# Shaping a minibinder against a MarR-type protein

The target was a bacterial HTH marR-type domain-containing protein.

Target sequence: MLGTRKGAAQVSTAGSQDRAELTARITSAEEELHATAMRLVPILTVPGDLTLRQLQVLAMLRRTPDATGQALAETMGVSTPTVSGLVDRVASKGWVDRRPDPEDRRRVLLRLTAEGEALLTGMESPAAGVRERLLARLDEAELADLARLLDRMREEMEALAAEVVGPQDTT

Starting binder: MFIESPRFERLLRELIDLINREDDDDDDDDDDDEENNKNAFQILKMLIQQAAFSGVGPSSAIDFIVDGLNQ

A model of the two together, with the target as the first chain:
């Protein structure tokens, strides 16, 4: 059995405190970036009576137009009567349309209206631009360095994932 | 921005807990239900921002959160 890093003392001791300090700086910088990004995102504007379950329905219909209430209920893990009540409310607010399935008139097909789509887009659009604007403030050399470091981290994350598949005998 | 954080997972669990408390039809005579909904949307704001900042696709922050809710 291969000893762990702790048991082998294989890591350079000259850099261990420096690594801890750099890791702490990275963690702090990430948290500060997130906090500042939250201050940059406008107050989330939602209708005063929107519930999270209603939002869940809207988001699912954006991805899967013409879904049935049964399909929604299965994906959400709730009963069909629960979904029927949710659909009644979002339809009464003008966010969802119903129409009979032309191939099975016992079934009702559901889709977002233009108003329902605009609601979701309005909730998402303020946050989506913050990262893009931040990157635009970096010069090309800084972007190249960031891209290189992110590629390295992606590669190492893939290697870590491969290790988790087999809990031992990896490298 | 780089890796989904433990803070994101805690916030997602809190949101799941709030949504499970709202599965019944709401009754407008309870101020706690309105406060819970406001708290839930504050958490949703934080999750949307963290997902978008961490590089989840630009159209997908709500979808990403909803996928977590649906399991």

None of these binders was made or assayed; all structures and effects on binding are predictions.

## Helix 3 and the target's arginines

The first candidate combined S59Y and I62K in binder helix 3, where S59 had no stable partner and I62 lay against target M123 and E124. Predicted affinity decreased sharply, and the complex could not be modelled reliably. Putting a charge beside the methionine may have been costly, though the bulky tyrosine could also have been responsible.

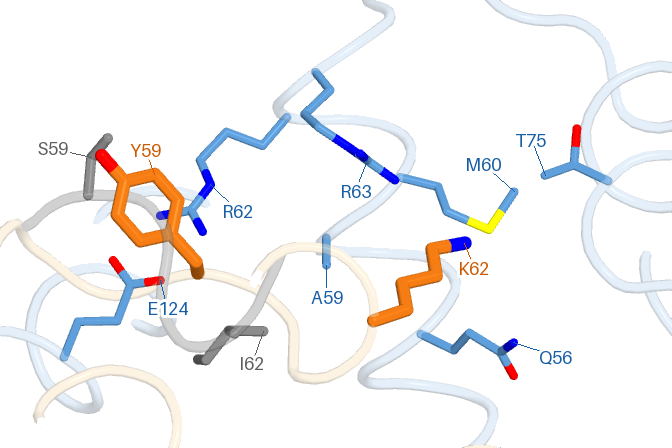
I62K and S59Y overlaid on the earlier pose near target R62, R63 and E124, with old side chains gray, new ones orange and target residues blue. Each close-up shows one of several predicted models, with close polar atoms joined by dashes; a bond that most other predictions lack is treated as absent in the text.

Next came D23E and D63L. The binder's loop residue D23 formed a salt bridge with target R53, while D63 paired with target R62 and leaned on R63. The mutations were predicted to diminish binding, so the starting design remained the incumbent. No dependable pose emerged, but removing an acid beside two arginines was a plausible cause.

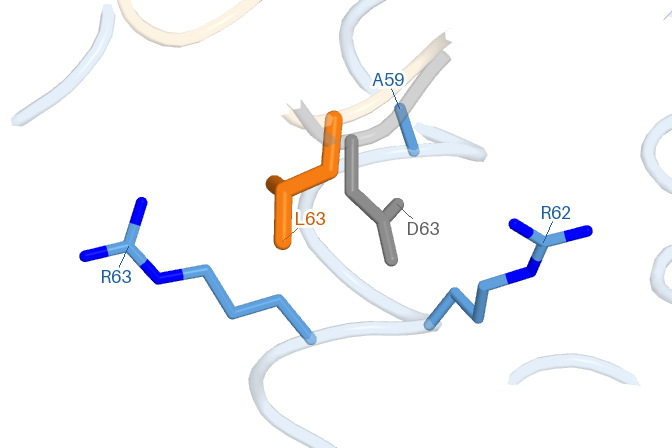
D63L beside target A59, R62 and R63.

## Helix 2 and its surroundings

L44F altered a binder helix 2 leucine that rested on target L55. Predicted affinity increased, and this candidate became the incumbent. The phenylalanine kept that contact and also reached the target's L52 and its own L44, suggesting that the ring spanned a hydrophobic patch the leucine had only partly covered.

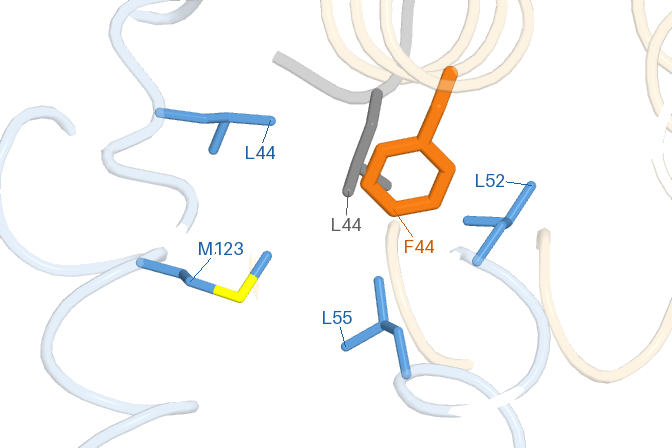
Binder L44F among target L44, L52, L55 and M123.

I19Q and Q49I followed together. I19, in helix 1, had touched target L52 and R53, and Q49, in helix 2, target M38. The pair was predicted to boost binding and was kept. Q19 held the old contacts and added a hydrogen bond to target Q56, while I49 spread across target H34, A37, M38 and V41. Each seemed suited to its setting, an amide at a polar edge and a branched hydrocarbon on a largely nonpolar helix face, but their contributions could not be separated.

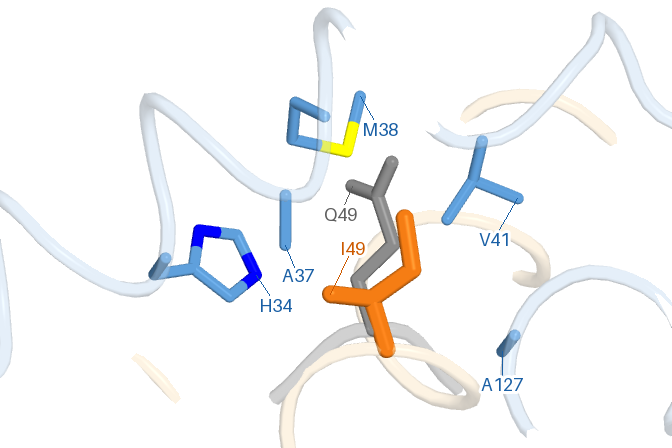
Q49I near target H34, A37, M38 and V41, with the old binder overlaid on the new pose.

N37E replaced a helix 2 asparagine that hydrogen-bonded to the backbone of target L50. Predicted affinity decreased. The glutamate lay against target T51 without that bond, probably because it was longer and, unlike an amide, could not donate a hydrogen bond.

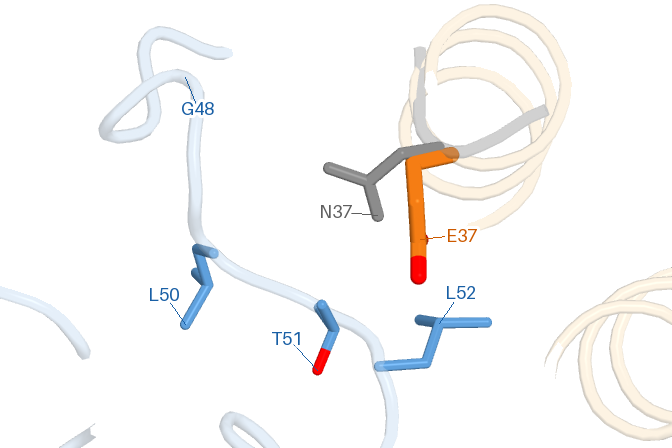
N37E alongside target L50, T51 and L52.

I48G removed a helix 2 side chain that contacted target M123. This was predicted to diminish binding. Glycine made no lasting contact, and binder I62 also lost its hold on target M123. Both lost packing and a more flexible helix may have contributed.

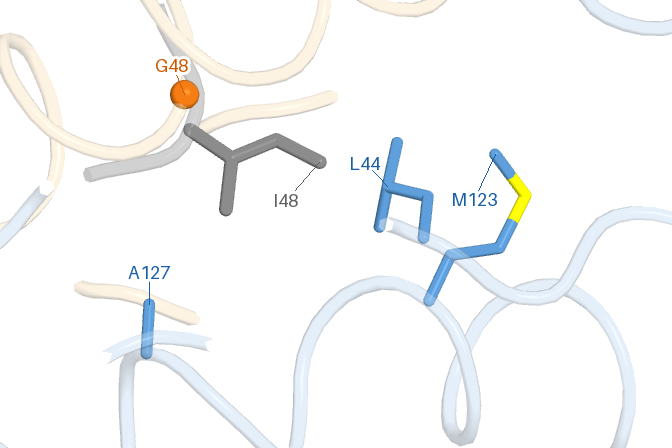
I48G near target L44, M123 and A127.

Another candidate carried E4F, N37Q, D63N and L69Y. In the incumbent, E4 grazed target M157, N37 bonded to the target's L50 backbone, D63 paired with target R62, and L69 sat on target L52 and Q56. The result was a decrease in predicted affinity. F4 found no partner, Q37 bonded to the target's L52 backbone instead, N63 only brushed the arginines, and Y69 shifted to target T75. The lost salt bridge was one suspect, as was the disappearance of binder Q19's bond to target Q56.

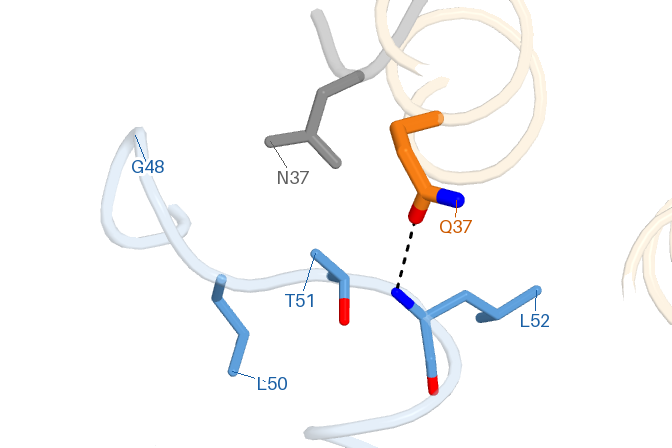
N37Q beside target L50, T51 and L52.

D27T changed a binder loop residue with no regular contact, and the accompanying Q50I a helix 2 residue lying on target H34. Predicted affinity increased, and both were carried forward. T27 still had no partner, whereas I50 covered target M38 as well as H34, and binder R7 traded target H34 for a salt bridge with E31. Broader hydrophobic packing beside binder I49 seemed the likeliest explanation, although Q50I was never tried alone.

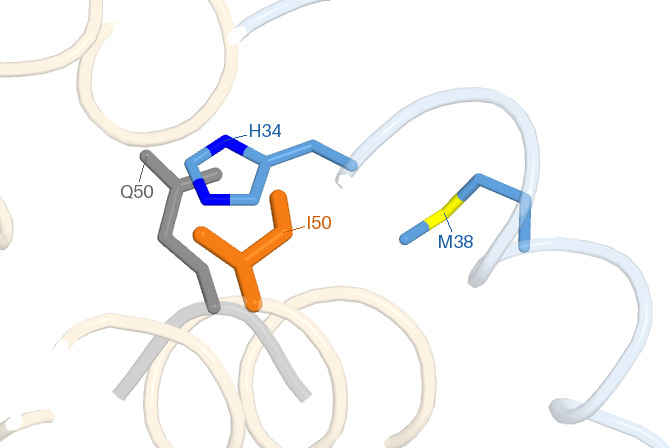
Q50I with target H34 and M38.

F41I exchanged a helix 2 ring that touched target V46, L50, T51, L52 and L55. Predicted affinity was essentially unchanged, and the incumbent stayed. Isoleucine only skimmed this patch, but binder F44 picked up target L52 and M123, and binder N37 bonded to the target's L52 backbone. The neighbours apparently made up for the smaller side chain.

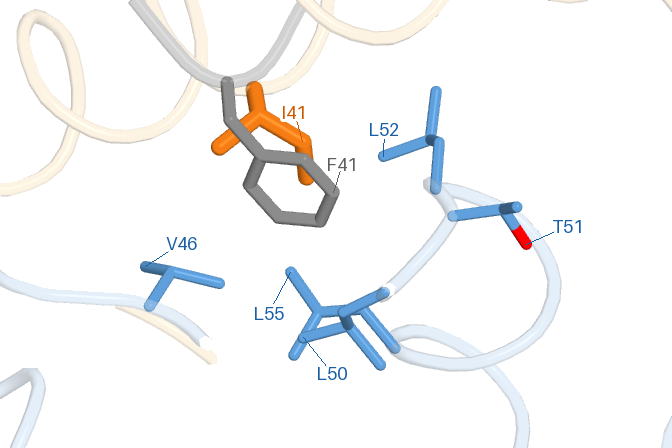
F41I facing target V46, L50, T51, L52 and L55.

F41L, K45L, F53H and I62V arrived together. F41 covered the patch just described, and K45 lay along target V41, L44 and T45, bonding to the L44 backbone. F53 nestled among target L40, V130, R131 and L134, and I62 met target L120, M123 and E124. The combination was predicted to diminish binding. L41 retained only target L50 and V62 only target E124, while L45 lost the backbone bond and moved to target M123. H53 bonded to the target's R131 backbone but left L40 and L134. Several small losses of packing probably added up.

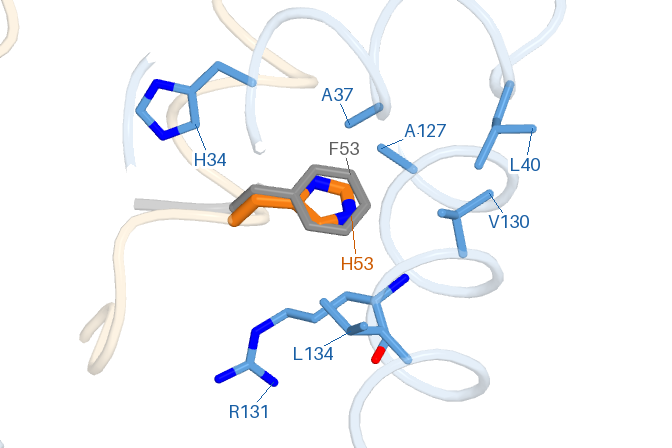
F53H among target A37, L40, V130, R131 and L134.

## The N-terminus and the ends of the helices

M1L and S5I altered the binder's N-terminal loop, where M1 touched target M153 and S5 grazed target H34. Predicted binding held level, and neither was adopted. L1 brushed target E30 and L150, and I5 had no consistent contact, suggesting that these positions carried little of the interface.

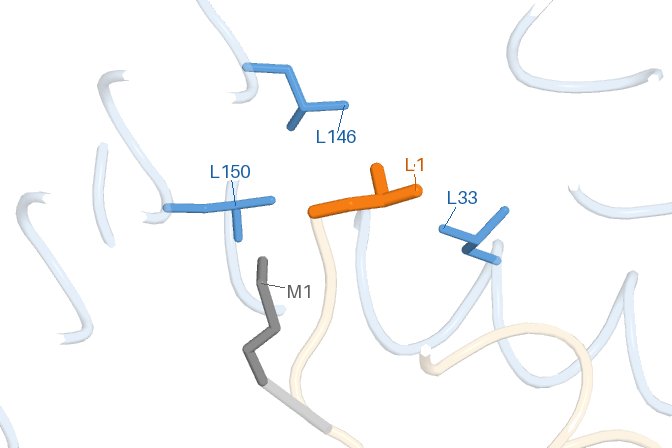
M1L near target L33, L146 and L150, with the old binder superimposed on the new pose.

The next candidate combined I49W, F53W, V66L and N70H. I49 had covered target A37, M38, L40, V41 and L44, and F53 the patch around target V130. In helix 3, V66 met target Q56 and A59, while N70 bonded to target Q56 and touched T75. Predicted affinity decreased steeply. W49 left target V41 and L44 for A127 and V130, W53 kept only target R131 and L134, L66 lost target A59, and H70 bonded to the target's M76 backbone instead of Q56. Enlarging all four side chains may have kept the helices from seating properly.

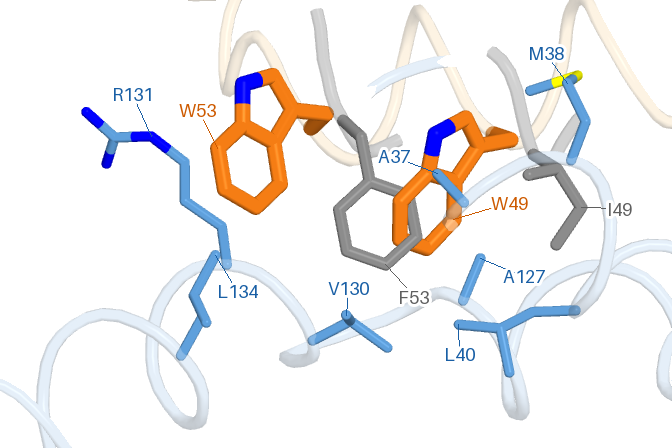
I49W and F53W with target A37, M38, L40, V130, R131 and L134.

S54G removed a helix 2 hydroxyl that hydrogen-bonded to target H34. There was no appreciable change in predicted affinity, so serine stayed. Glycine scarcely reached the histidine; perhaps the bond had been worth little more than one to water.

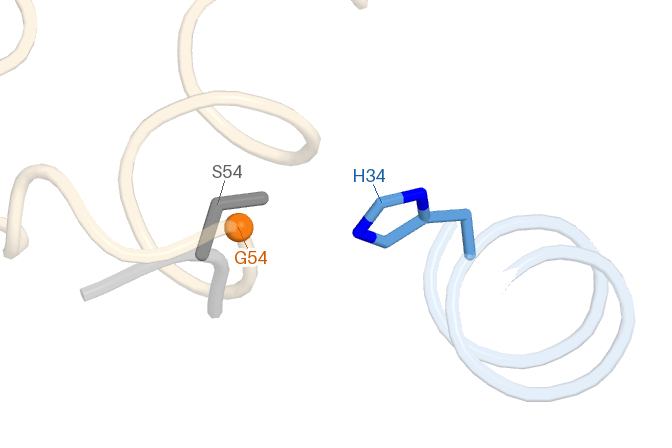
S54G next to target H34.

Q19K and D23A both changed partners of target R53: Q19 lay on it and on target L52 while bonding to Q56, and D23 supplied the salt bridge. Predicted affinity remained about the same, and the incumbent stood. K19 touched only target L52, and A23 hardly met R53, so these polar links appeared dispensable.

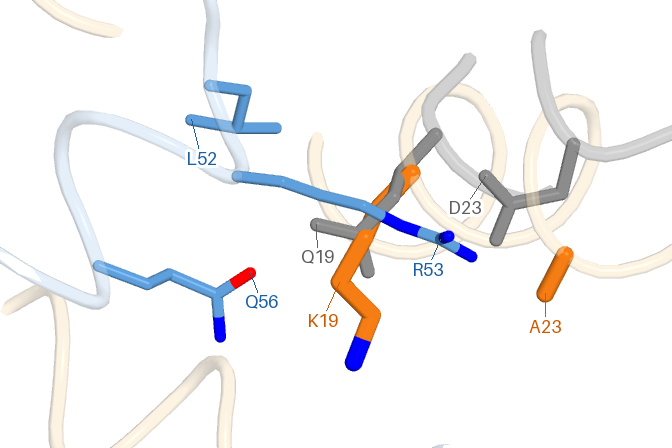
Q19K and D23A opposite target L52, R53 and Q56.

S5Y put an aromatic ring where the binder's serine had lightly touched target H34. Predicted binding was much as before, and the mutation was not retained. Like isoleucine earlier, tyrosine found no steady partner, as might be expected at a peripheral loop position.

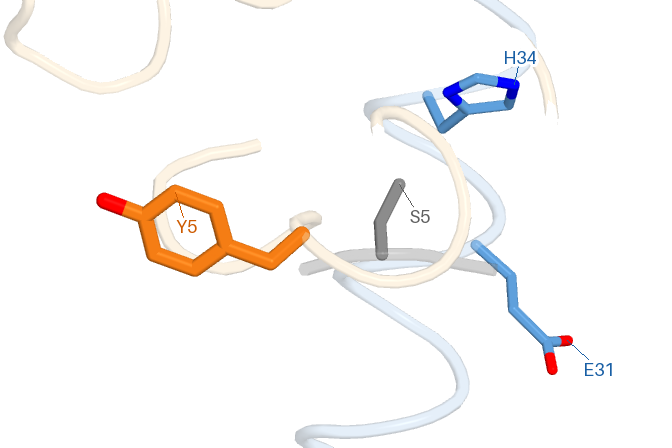
S5Y near target E31 and H34.

## The acidic loop and the helix 2 aromatics

D24P, F41I, F53L and S59A were introduced together. D24 had no stable contact, F41 covered the patch around target L50, F53 sat among target L40, V130, R131 and L134, and S59 skimmed target R62 and E124. This set was predicted to boost binding and became the incumbent. P24 grazed target T82, I41 rested on target L50, L53 met target L33 and formed a backbone hydrogen bond with R131, and A59 remained marginal. Binder N37, A40 and F44 gained contacts with target L52, while binder D23 lost its salt bridge.

The contacts did not clearly explain the gain, and F41I alone had been neutral. Smaller side chains may have let helix 2 settle closer, or proline and alanine may have steadied the loop and helix 3.

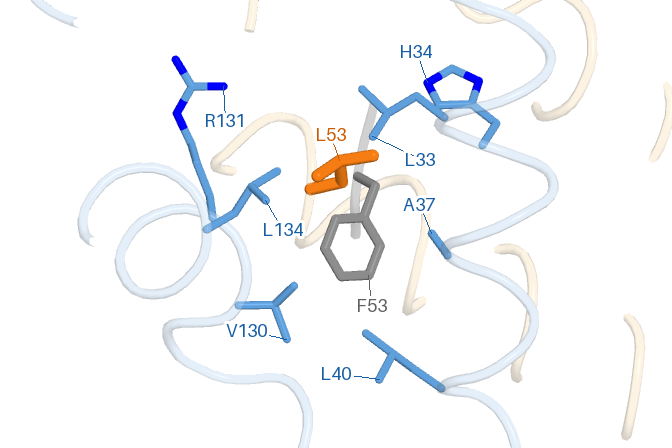
F53L among target L33, L40, V130, R131 and L134.

## The whole interface

That candidate was the best overall, with predicted binding far better than at the start. It carried I19Q, D24P, D27T, F41I, L44F, Q49I, Q50I, F53L and S59A.

Final binder: MFIESPRFERLLRELIDLQNREDPDDTDDDDDDEENNKNAIQIFKMLIIIAALSGVGPASAIDFIVDGLNQ

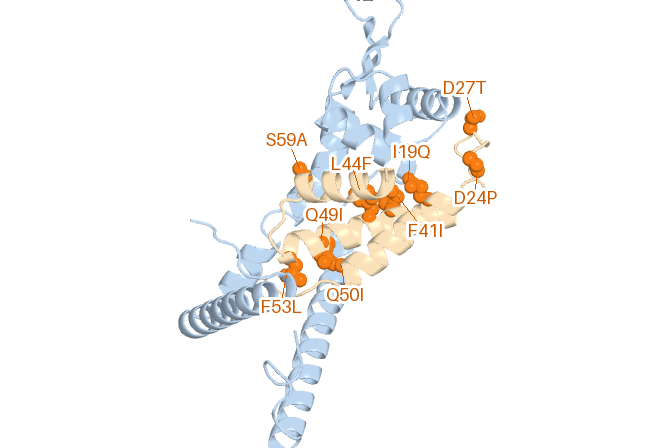
The final complex, with the target pale blue, the binder pale orange and side chains that differ from the start as orange spheres.

The predictions favored a binder built around a hydrophobic face of helix 2. The clearest evidence supported phenylalanine at binder position 44 against target L52 and L55, isoleucine at 48 against target M123, and a short amide at 37 for the target's L50 and L52 backbone. Isoleucines at 49 and 50, around target M38, and leucine at 53 were favored within combinations, and position 41 did not need a ring. On helix 3, again judging from combined mutations, the predictions favored keeping I62, an acidic D63 near the target's arginines, and V66, L69 and N70 around target Q56.

Changes at binder positions 1, 5 and 54, or loss of the salt bridge to target R53, made little predicted difference. The models argued against glutamate at 37 and glycine at 48, and most strongly against combinations placing tyrosine and lysine at 59 and 62 or tryptophans at 49 and 53.